# Side-chain replacements in a minibinder for HigB

The target is the mRNA interferase HigB from Shigella flexneri, the toxin of a toxin–antitoxin pair. The site spans several strands and an adjacent helix, mixing aromatic and charged side chains. All structures and binding effects here are predictions, and none was measured.

HigB sequence: MHLITQKALKDAAEKYPQHKTELVALGNTIAKGYFKKPESLKAVFPSLDNFKYLDKHYVFNVGGNELRVVAMVFFESQKCYIREVMTHKEYDFFTAVHRTKGKK

Starting binder, 90 residues: NLLKRIVRRIVRTLKRIVRRIVNKAKRILKRLLARVKRKAGGGPSKKQRKLMDLIISMEEDLTFLYEAAMSALDQIEKQAAKKIDAIESQ

Modelled complex:
């Protein structure tokens, strides 16, 4: 899968050096693999969740439960855009913001 | 707090502008893709296939850029609000 904005993972590895190995492994696994559908990606990353409030968004857990990697994934094109690496607390805020954007 | 309301208004305005630009670009790409598909019918040439793939890729890039821009603007607003709080607490 074409991994786009590897800078986000690199920046996160510098900011959270204790998670660097897992962040690098996440990036390498996505880049080297072919994932036909969401179930194929979840088979390799069992903690993968769909982000309810944004289309084509998926969430990877890193460092157990400490970090969330939010990505846009286009399976037909085999593209993965790393949008942002967040702490658990930052991710809760991100979720709350997008939950309210869907209401008028 | 007047300063926070001003920042919020600026960010909201910028978000609206970005949304308009991206939506216009996506409509152009959708019309172009539809035109290529009509000319190809059910059997696109190799050149037509490559062109359709390029148009699809550009739309995907615009979708990502839209979401990235919205996140950057949210970050700017949050950081500005924190700085205003720090100044006003002195």
């Amino acid at each position: 899968m074409h991994l786009i904005t590897q800078k986000a993972l690199k920046d996160a590895a510098e900011k959270y050096p204790q998670h660097k190995t897992e962040l690098v492994a996440l990036g390498n696994t996505i880049a080297k693999g072919y994932f036909k559908k969401p179930e194929s990606l979840k088979a390799v990353f069992p903690s993968l969740d769909n982000f309810k409030y944004l289309d084509k968004h998926y969430v990877f857990n890193v460092g157990g439960n400490e970090l969330r990697v939010v990505a846009m994934v286009f399976f037909e094109s085999q593209k993965c855009y790393i949008r942002e690496v967040m702490t658990h607390k930052e991710y809760d805020f991100f979720t709350a913001v997008h939950r309210t954007k869907g209401k008028k | 707090n007047l300063l926070k309301r001003i920042v919020r208004r600026i960010v909201r305005t910028l978000k609206r502008i970005v949304r308009r630009i991206v939506n216009k670009a996506k409509r152009i790409l959708k019309r172009l893709l539809a035109r290529v598909k009509r000319k190809a019918g059910g059997g696109p040439s190799k050149k037509q296939r490559k062109l359709m793939d390029l148009i699809i890729s550009m739309e995907e890039d615009l979708t990502f850029l839209y979401e990235a821009a919205m996140s950057a603007l949210d970050q700017i607003e949050k950081q500005a609000a924190k700085k205003i709080d720090a100044i006003e607490s002195q």

Each mutant is built on, and compared with, the working design, meaning the best so far. Target residues are marked as HigB's; all others belong to the binder.

## The strand face and neighboring helix

Q: The starting binder has no reliable pose, so its contacts are unknown. What do Thr63→Ala and Ser71→Thr, in its second helix, do?

A: Predicted affinity increases, and this becomes the working design. Thr71 hydrogen-bonds to HigB Arg83, while Ala63 grazes HigB Met72 and Phe74. Alanine may steady the helix and threonine may fit more snugly, but their effects cannot be separated.

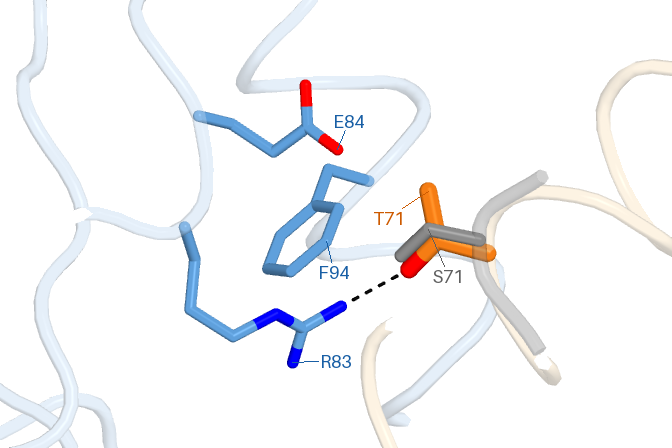
Ser71→Thr beside HigB Arg83, Glu84 and Phe94, with the old side chain gray, the new one orange and target residues blue. Dashes in these pictures mark polar contacts in a single prediction; the text counts only contacts that most of the models share.

Q: Asp74 forms a salt bridge with HigB Lys101, and Lys78 rests against HigB Phe93. What follows from Asp74→Gly and Lys78→Phe?

A: The mutant is slightly superior by the score, and both replacements stay. Gly74 makes no lasting contact, but Glu67 takes over the salt bridge, and Thr71 gains HigB Phe94 and His98. Phe78 meets HigB Phe93, plausibly a better match of ring against ring.

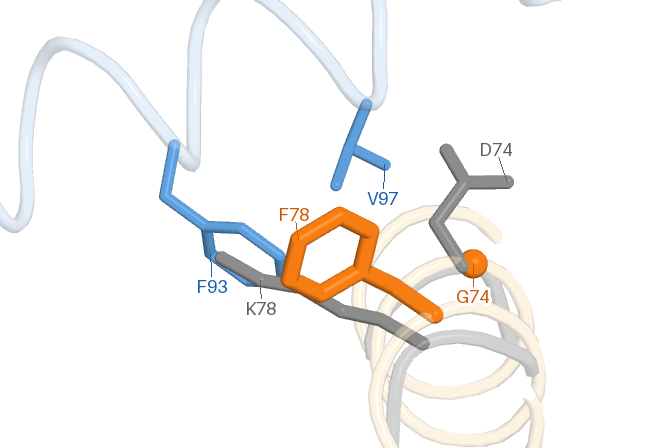
Lys78→Phe and Asp74→Gly near HigB Phe93 and Val97, with the old binder overlaid on the new pose.

Q: Glu60 touches HigB Phe74 and Tyr81, hydrogen-bonds to its Ser77 and pairs with its Lys79; Gln75 has no steady partner. How do Glu60→Asp and Gln75→Lys fare?

A: Predicted affinity increases greatly, giving a new working design. Lys75 forms a salt bridge with HigB Glu84 and lies against its Phe93 and Val97, a setting that likely suits lysine's charged tip and hydrocarbon stem. Asp60 keeps the same neighbors, while the salt bridge to HigB Lys79 passes to Asp61. Neither replacement is tested alone.

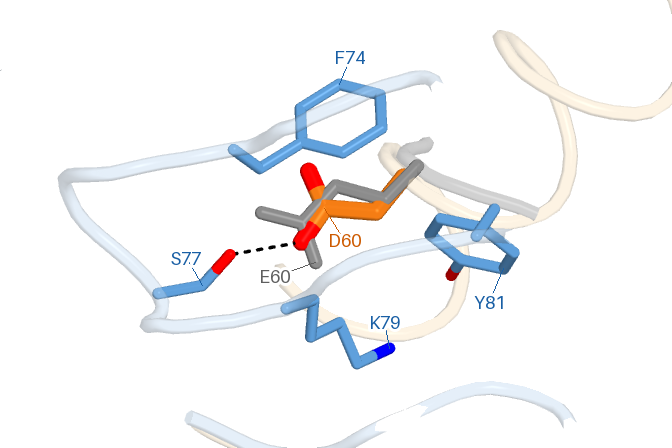
Glu60→Asp among HigB Phe74, Ser77, Lys79 and Tyr81.

Q: Asp60 hydrogen-bonds to HigB Ser77, and Gly74 just brushes HigB Val97. What about Asp60→Trp with Gly74→Val?

A: The pair is predicted to be very harmful and is dropped. No dependable pose remains to explain why, though either larger side chain could crowd the interface.

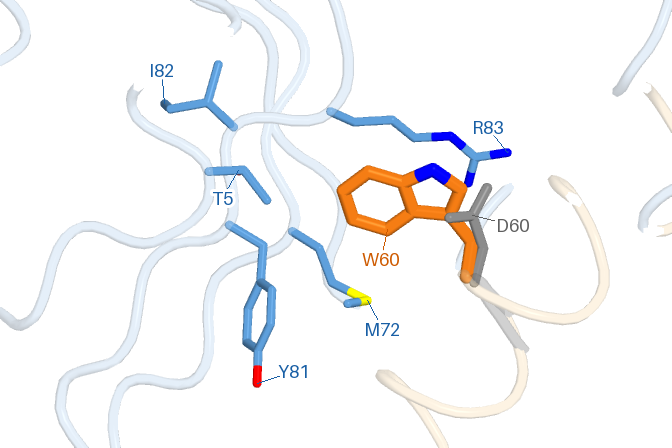
Asp60→Trp with HigB Met72, Tyr81 and Arg83, the old binder overlaid on the new pose.

Q: Tyr66 skims HigB Lys104, while Thr71 hydrogen-bonds to HigB Arg83 and His98 and touches its Phe94. What do Tyr66→Asp and Thr71→Trp bring?

A: The mutant underperforms badly in silico and is set aside. Asp66 has no stable partner. Trp71 spreads over HigB Phe93, Phe94, Val97 and His98, trading threonine's hydrogen bonds for one to HigB Glu84. Asp60 loses packing against HigB Lys79 and Tyr81, suggesting that the helix shifts.

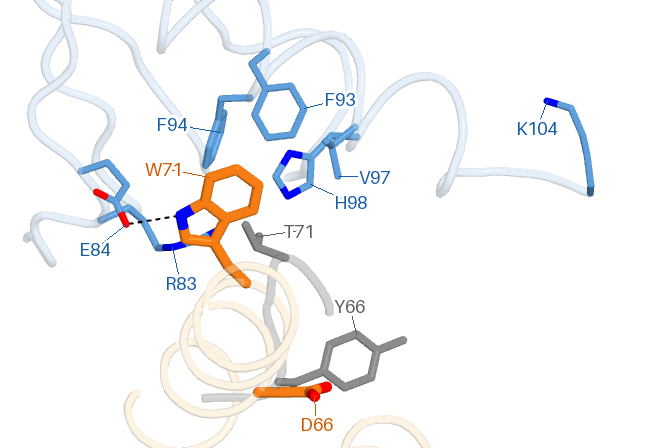
Thr71→Trp and Tyr66→Asp with HigB Arg83, Glu84, Phe94, His98 and Lys104.

Q: Asp60 sits against HigB Phe74, Lys79 and Tyr81, and Phe64 against HigB Tyr81 and Arg83. What happens with Asp60→Gln and Phe64→Asp?

A: Predicted affinity decreases sharply, so the working design stands. The binder cannot be placed with confidence. Losing the acid at 60, the ring at 64, or both may be responsible.

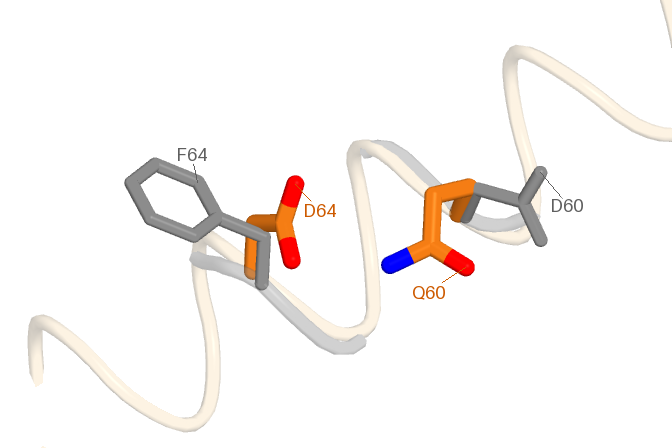
Asp60→Gln and Phe64→Asp, with the old binder overlaid on the new pose.

## The ends of the interface

Q: Ser57 hydrogen-bonds to HigB Lys79, and Gly74 lies at the edge of HigB Val97. How do Ser57→Asp and Gly74→Asp compare?

A: The mutant is far inferior by the score and is not kept. Its pose is uncertain, so contacts offer no explanation. Adding acids near target lysines is apparently not enough.

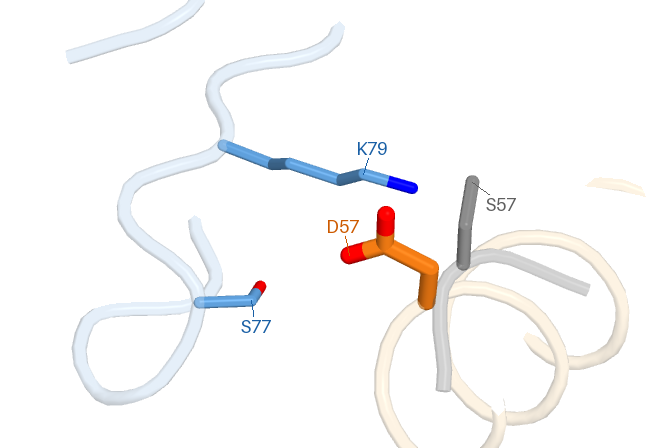
Ser57→Asp beside HigB Ser77 and Lys79.

Q: Arg19, in the first helix, touches HigB Lys104, and Lys75 pairs with HigB Glu84. What comes of Arg19→Tyr and Lys75→His?

A: Together they are predicted to be severely harmful, and neither stays. No trustworthy pose emerges. Histidine, shorter and mostly neutral, probably cannot replace lysine's salt bridge, although Tyr19 may contribute too.

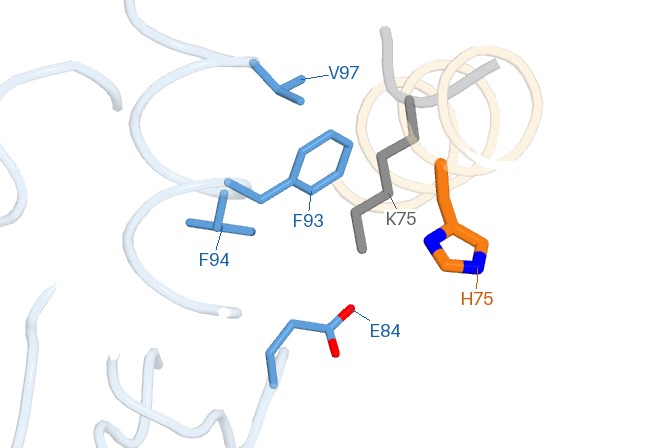
Lys75→His among HigB Glu84, Phe93, Phe94 and Val97.

## The center and its flanks

Q: Glu67 leans on HigB His57 and Met72, and Phe78 on HigB Phe93. What is the effect of Glu67→Tyr and Phe78→Lys?

A: Predicted affinity decreases steeply, and the pair is discarded. Tyr67 adds contact with HigB Leu54 and Arg83, but Lys78 hardly reaches HigB Phe93, and both Asp60 and Thr71 lose packing. Those losses may outweigh the local gain.

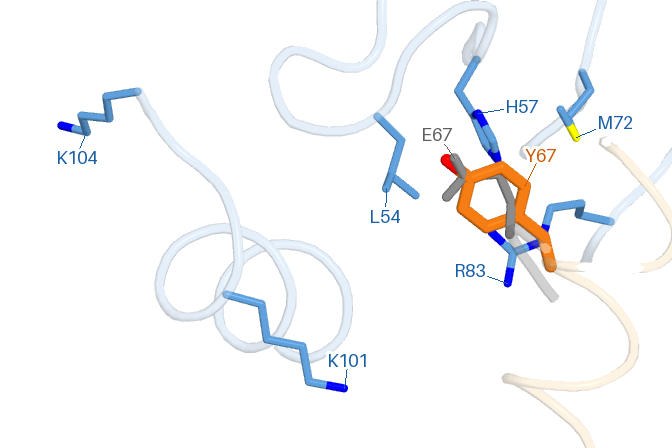
Glu67→Tyr near HigB Leu54, His57, Met72 and Arg83.

Q: With Ser57 bonded to HigB Lys79 and Glu67 against HigB His57 and Met72, what do Ser57→Tyr and Glu67→Leu do?

A: This mutant underperforms by a wide margin in silico and is left behind. Tyr57 hydrogen-bonds to HigB His2 instead, and Leu67 contacts HigB Leu54, Met72 and Lys101. Asp60 loses packing and Asp61 loses a backbone hydrogen bond with HigB Tyr81, so the fit along that strand probably suffers.

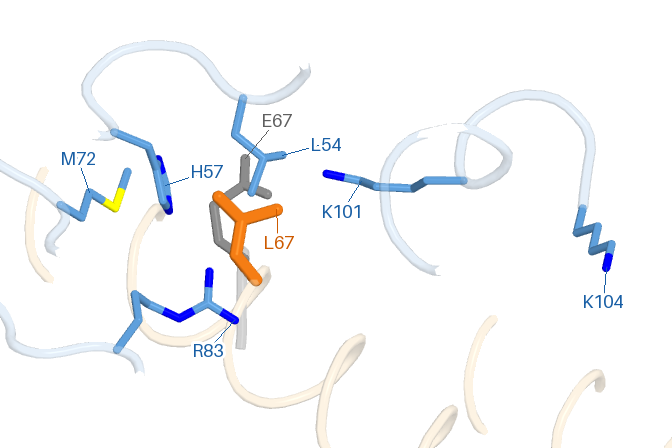
Glu67→Leu near HigB Leu54, Met72, Arg83 and Lys101.

Q: Tyr66 and Ala68 only graze HigB Lys104 and Arg83, respectively. What about Tyr66→Leu and Ala68→Gln?

A: The pair is predicted to be harmless but no real improvement, so the working design is unchanged. Leu66 has no steady contact, and Gln68 hydrogen-bonds to HigB Arg83. Loss of the salt bridge between Asp61 and HigB Lys79 may offset that gain.

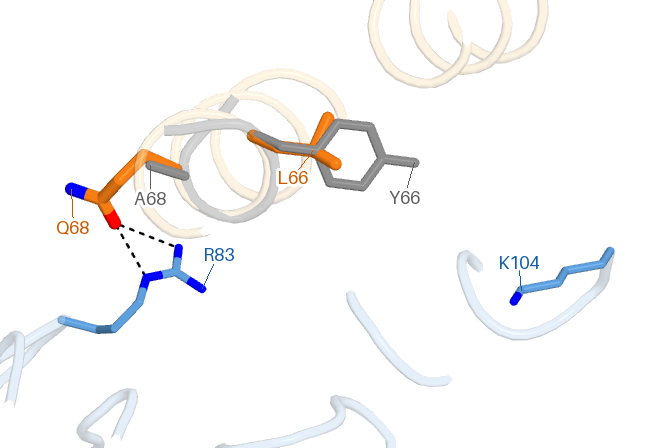
Ala68→Gln and Tyr66→Leu with HigB Arg83 and Lys104.

Q: Phe64 covers HigB Tyr81 and Arg83, while Thr71 engages HigB Arg83, Phe94 and His98. How do Phe64→Tyr and Thr71→Ser fare?

A: The mutant is much inferior by the score and is dropped. Tyr64 adds contact with HigB Thr5. Ser71 keeps only the bond to HigB Arg83, and Lys75 slips off HigB Phe93. Threonine's methyl group may help seat this stretch.

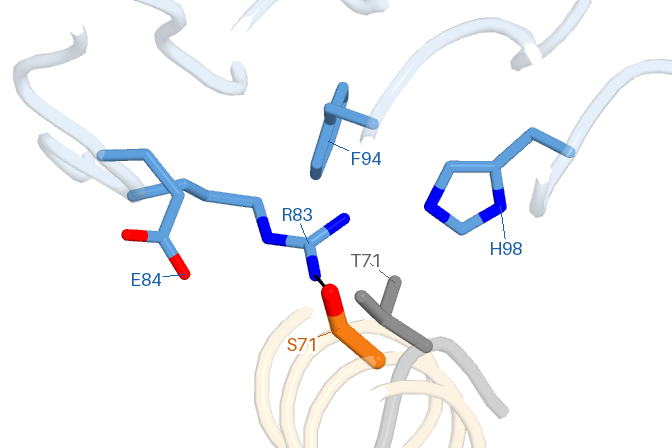
Thr71→Ser beside HigB Arg83, Glu84, Phe94 and His98.

Q: What if Phe64→Tyr, over HigB Tyr81 and Arg83, comes instead with Ser57→Gln, replacing the serine bonded to HigB Lys79?

A: Predicted affinity decreases slightly, and neither replacement is kept. Gln57 touches HigB Lys79 without hydrogen bonding, and Tyr64 again reaches HigB Thr5. This milder result suggests that Ser71 accounts for much of the previous mutant's loss.

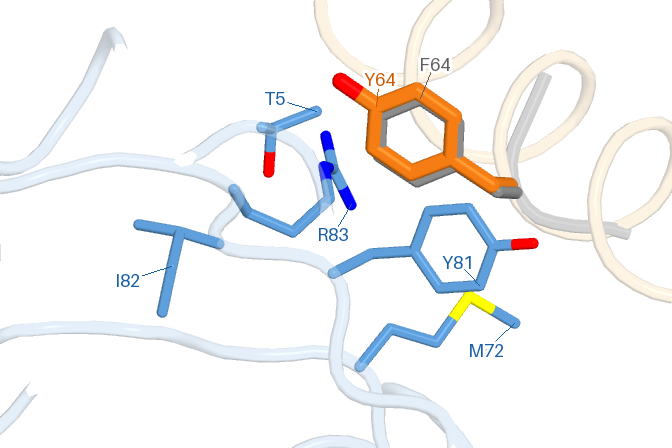
Phe64→Tyr near HigB Thr5, Tyr81 and Arg83.

## Around HigB Lys79 and Tyr81

Q: Asp60 contacts both of these target residues, while Asp61 forms a salt bridge with the lysine and hydrogen-bonds to the tyrosine. What follows from Asp60→Tyr and Asp61→Leu?

A: The mutant underperforms heavily in silico and is rejected. It has no convincing pose, plausibly because removing both acids strips this polar patch of its partners.

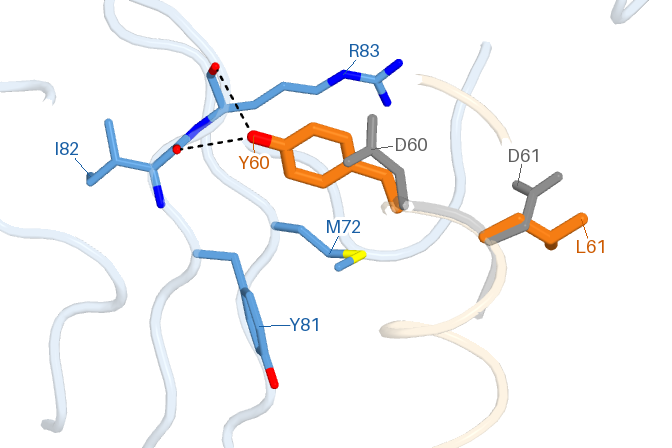
Asp60→Tyr and Asp61→Leu with HigB Met72, Tyr81 and Arg83, the old binder overlaid on the new pose.

Q: Asp60 touches HigB Lys79 without a salt bridge, and Ala68 scarcely reaches HigB Arg83. What do Asp60→Glu and Ala68→Gln bring?

A: They are predicted to be helpful, and both are carried forward. The longer Glu60 joins Asp61 in pairing with HigB Lys79, while Gln68 hydrogen-bonds to and lies along HigB Arg83. Extra reach may serve both positions. The earlier gain with Asp60 may therefore owe more to the accompanying Lys75.

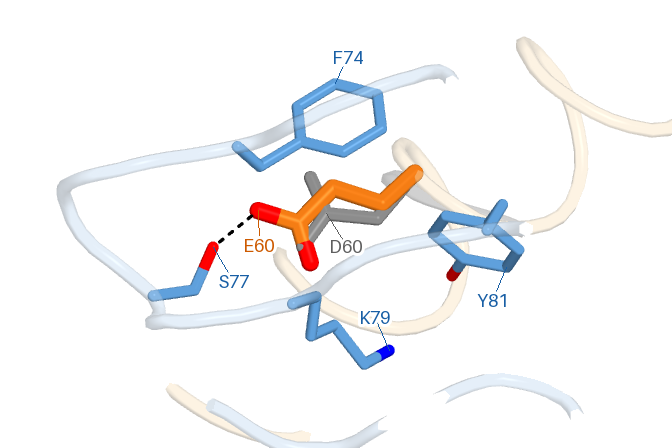
Asp60→Glu among HigB Phe74, Ser77, Lys79 and Tyr81.

## The whole interface

This last mutant is the best overall, far superior to the start by the score, with a confidently modelled interface. It carries Thr63→Ala, Ala68→Gln, Ser71→Thr, Asp74→Gly, Gln75→Lys and Lys78→Phe.

Final binder: NLLKRIVRRIVRTLKRIVRRIVNKAKRILKRLLARVKRKAGGGPSKKQRKLMDLIISMEEDLAFLYEQAMTALGKIEFQAAKKIDAIESQ

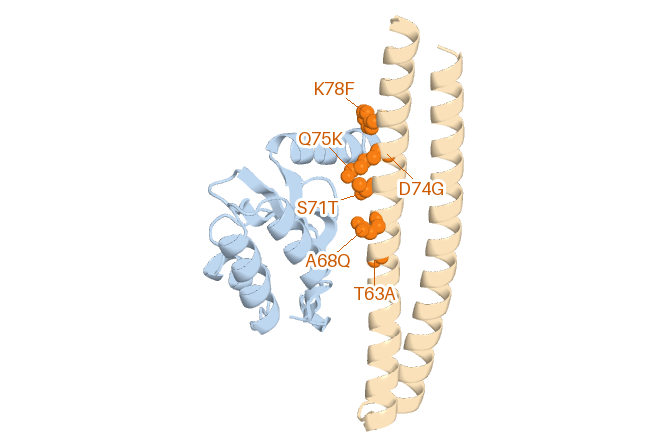
The final complex, with HigB pale blue, the binder pale orange and side chains that differ from the start as orange spheres.

The predictions favor an interface carried by the binder's second helix. At one end, small polar Ser57 and acidic Glu60 and Asp61 surround HigB Lys79. In the center, aromatic Phe64 and polar Gln68 meet HigB Arg83, compact Thr71 links that arginine to HigB Phe94 and His98, and Glu67 and Met70 engage HigB Lys101. At the other end, positive Lys75 pairs with HigB Glu84, and aromatic Phe78 covers HigB Phe93 and Val97.

Because replacements come in pairs, individual blame is tentative. The predictions disfavor removing the acids at 60 and 61, aspartate or tyrosine at 57, an acid at 64, hydrophobic side chains at 67, tryptophan or serine at 71, and histidine at 75. They also discourage bulk that gains local contacts while loosening others along the helix.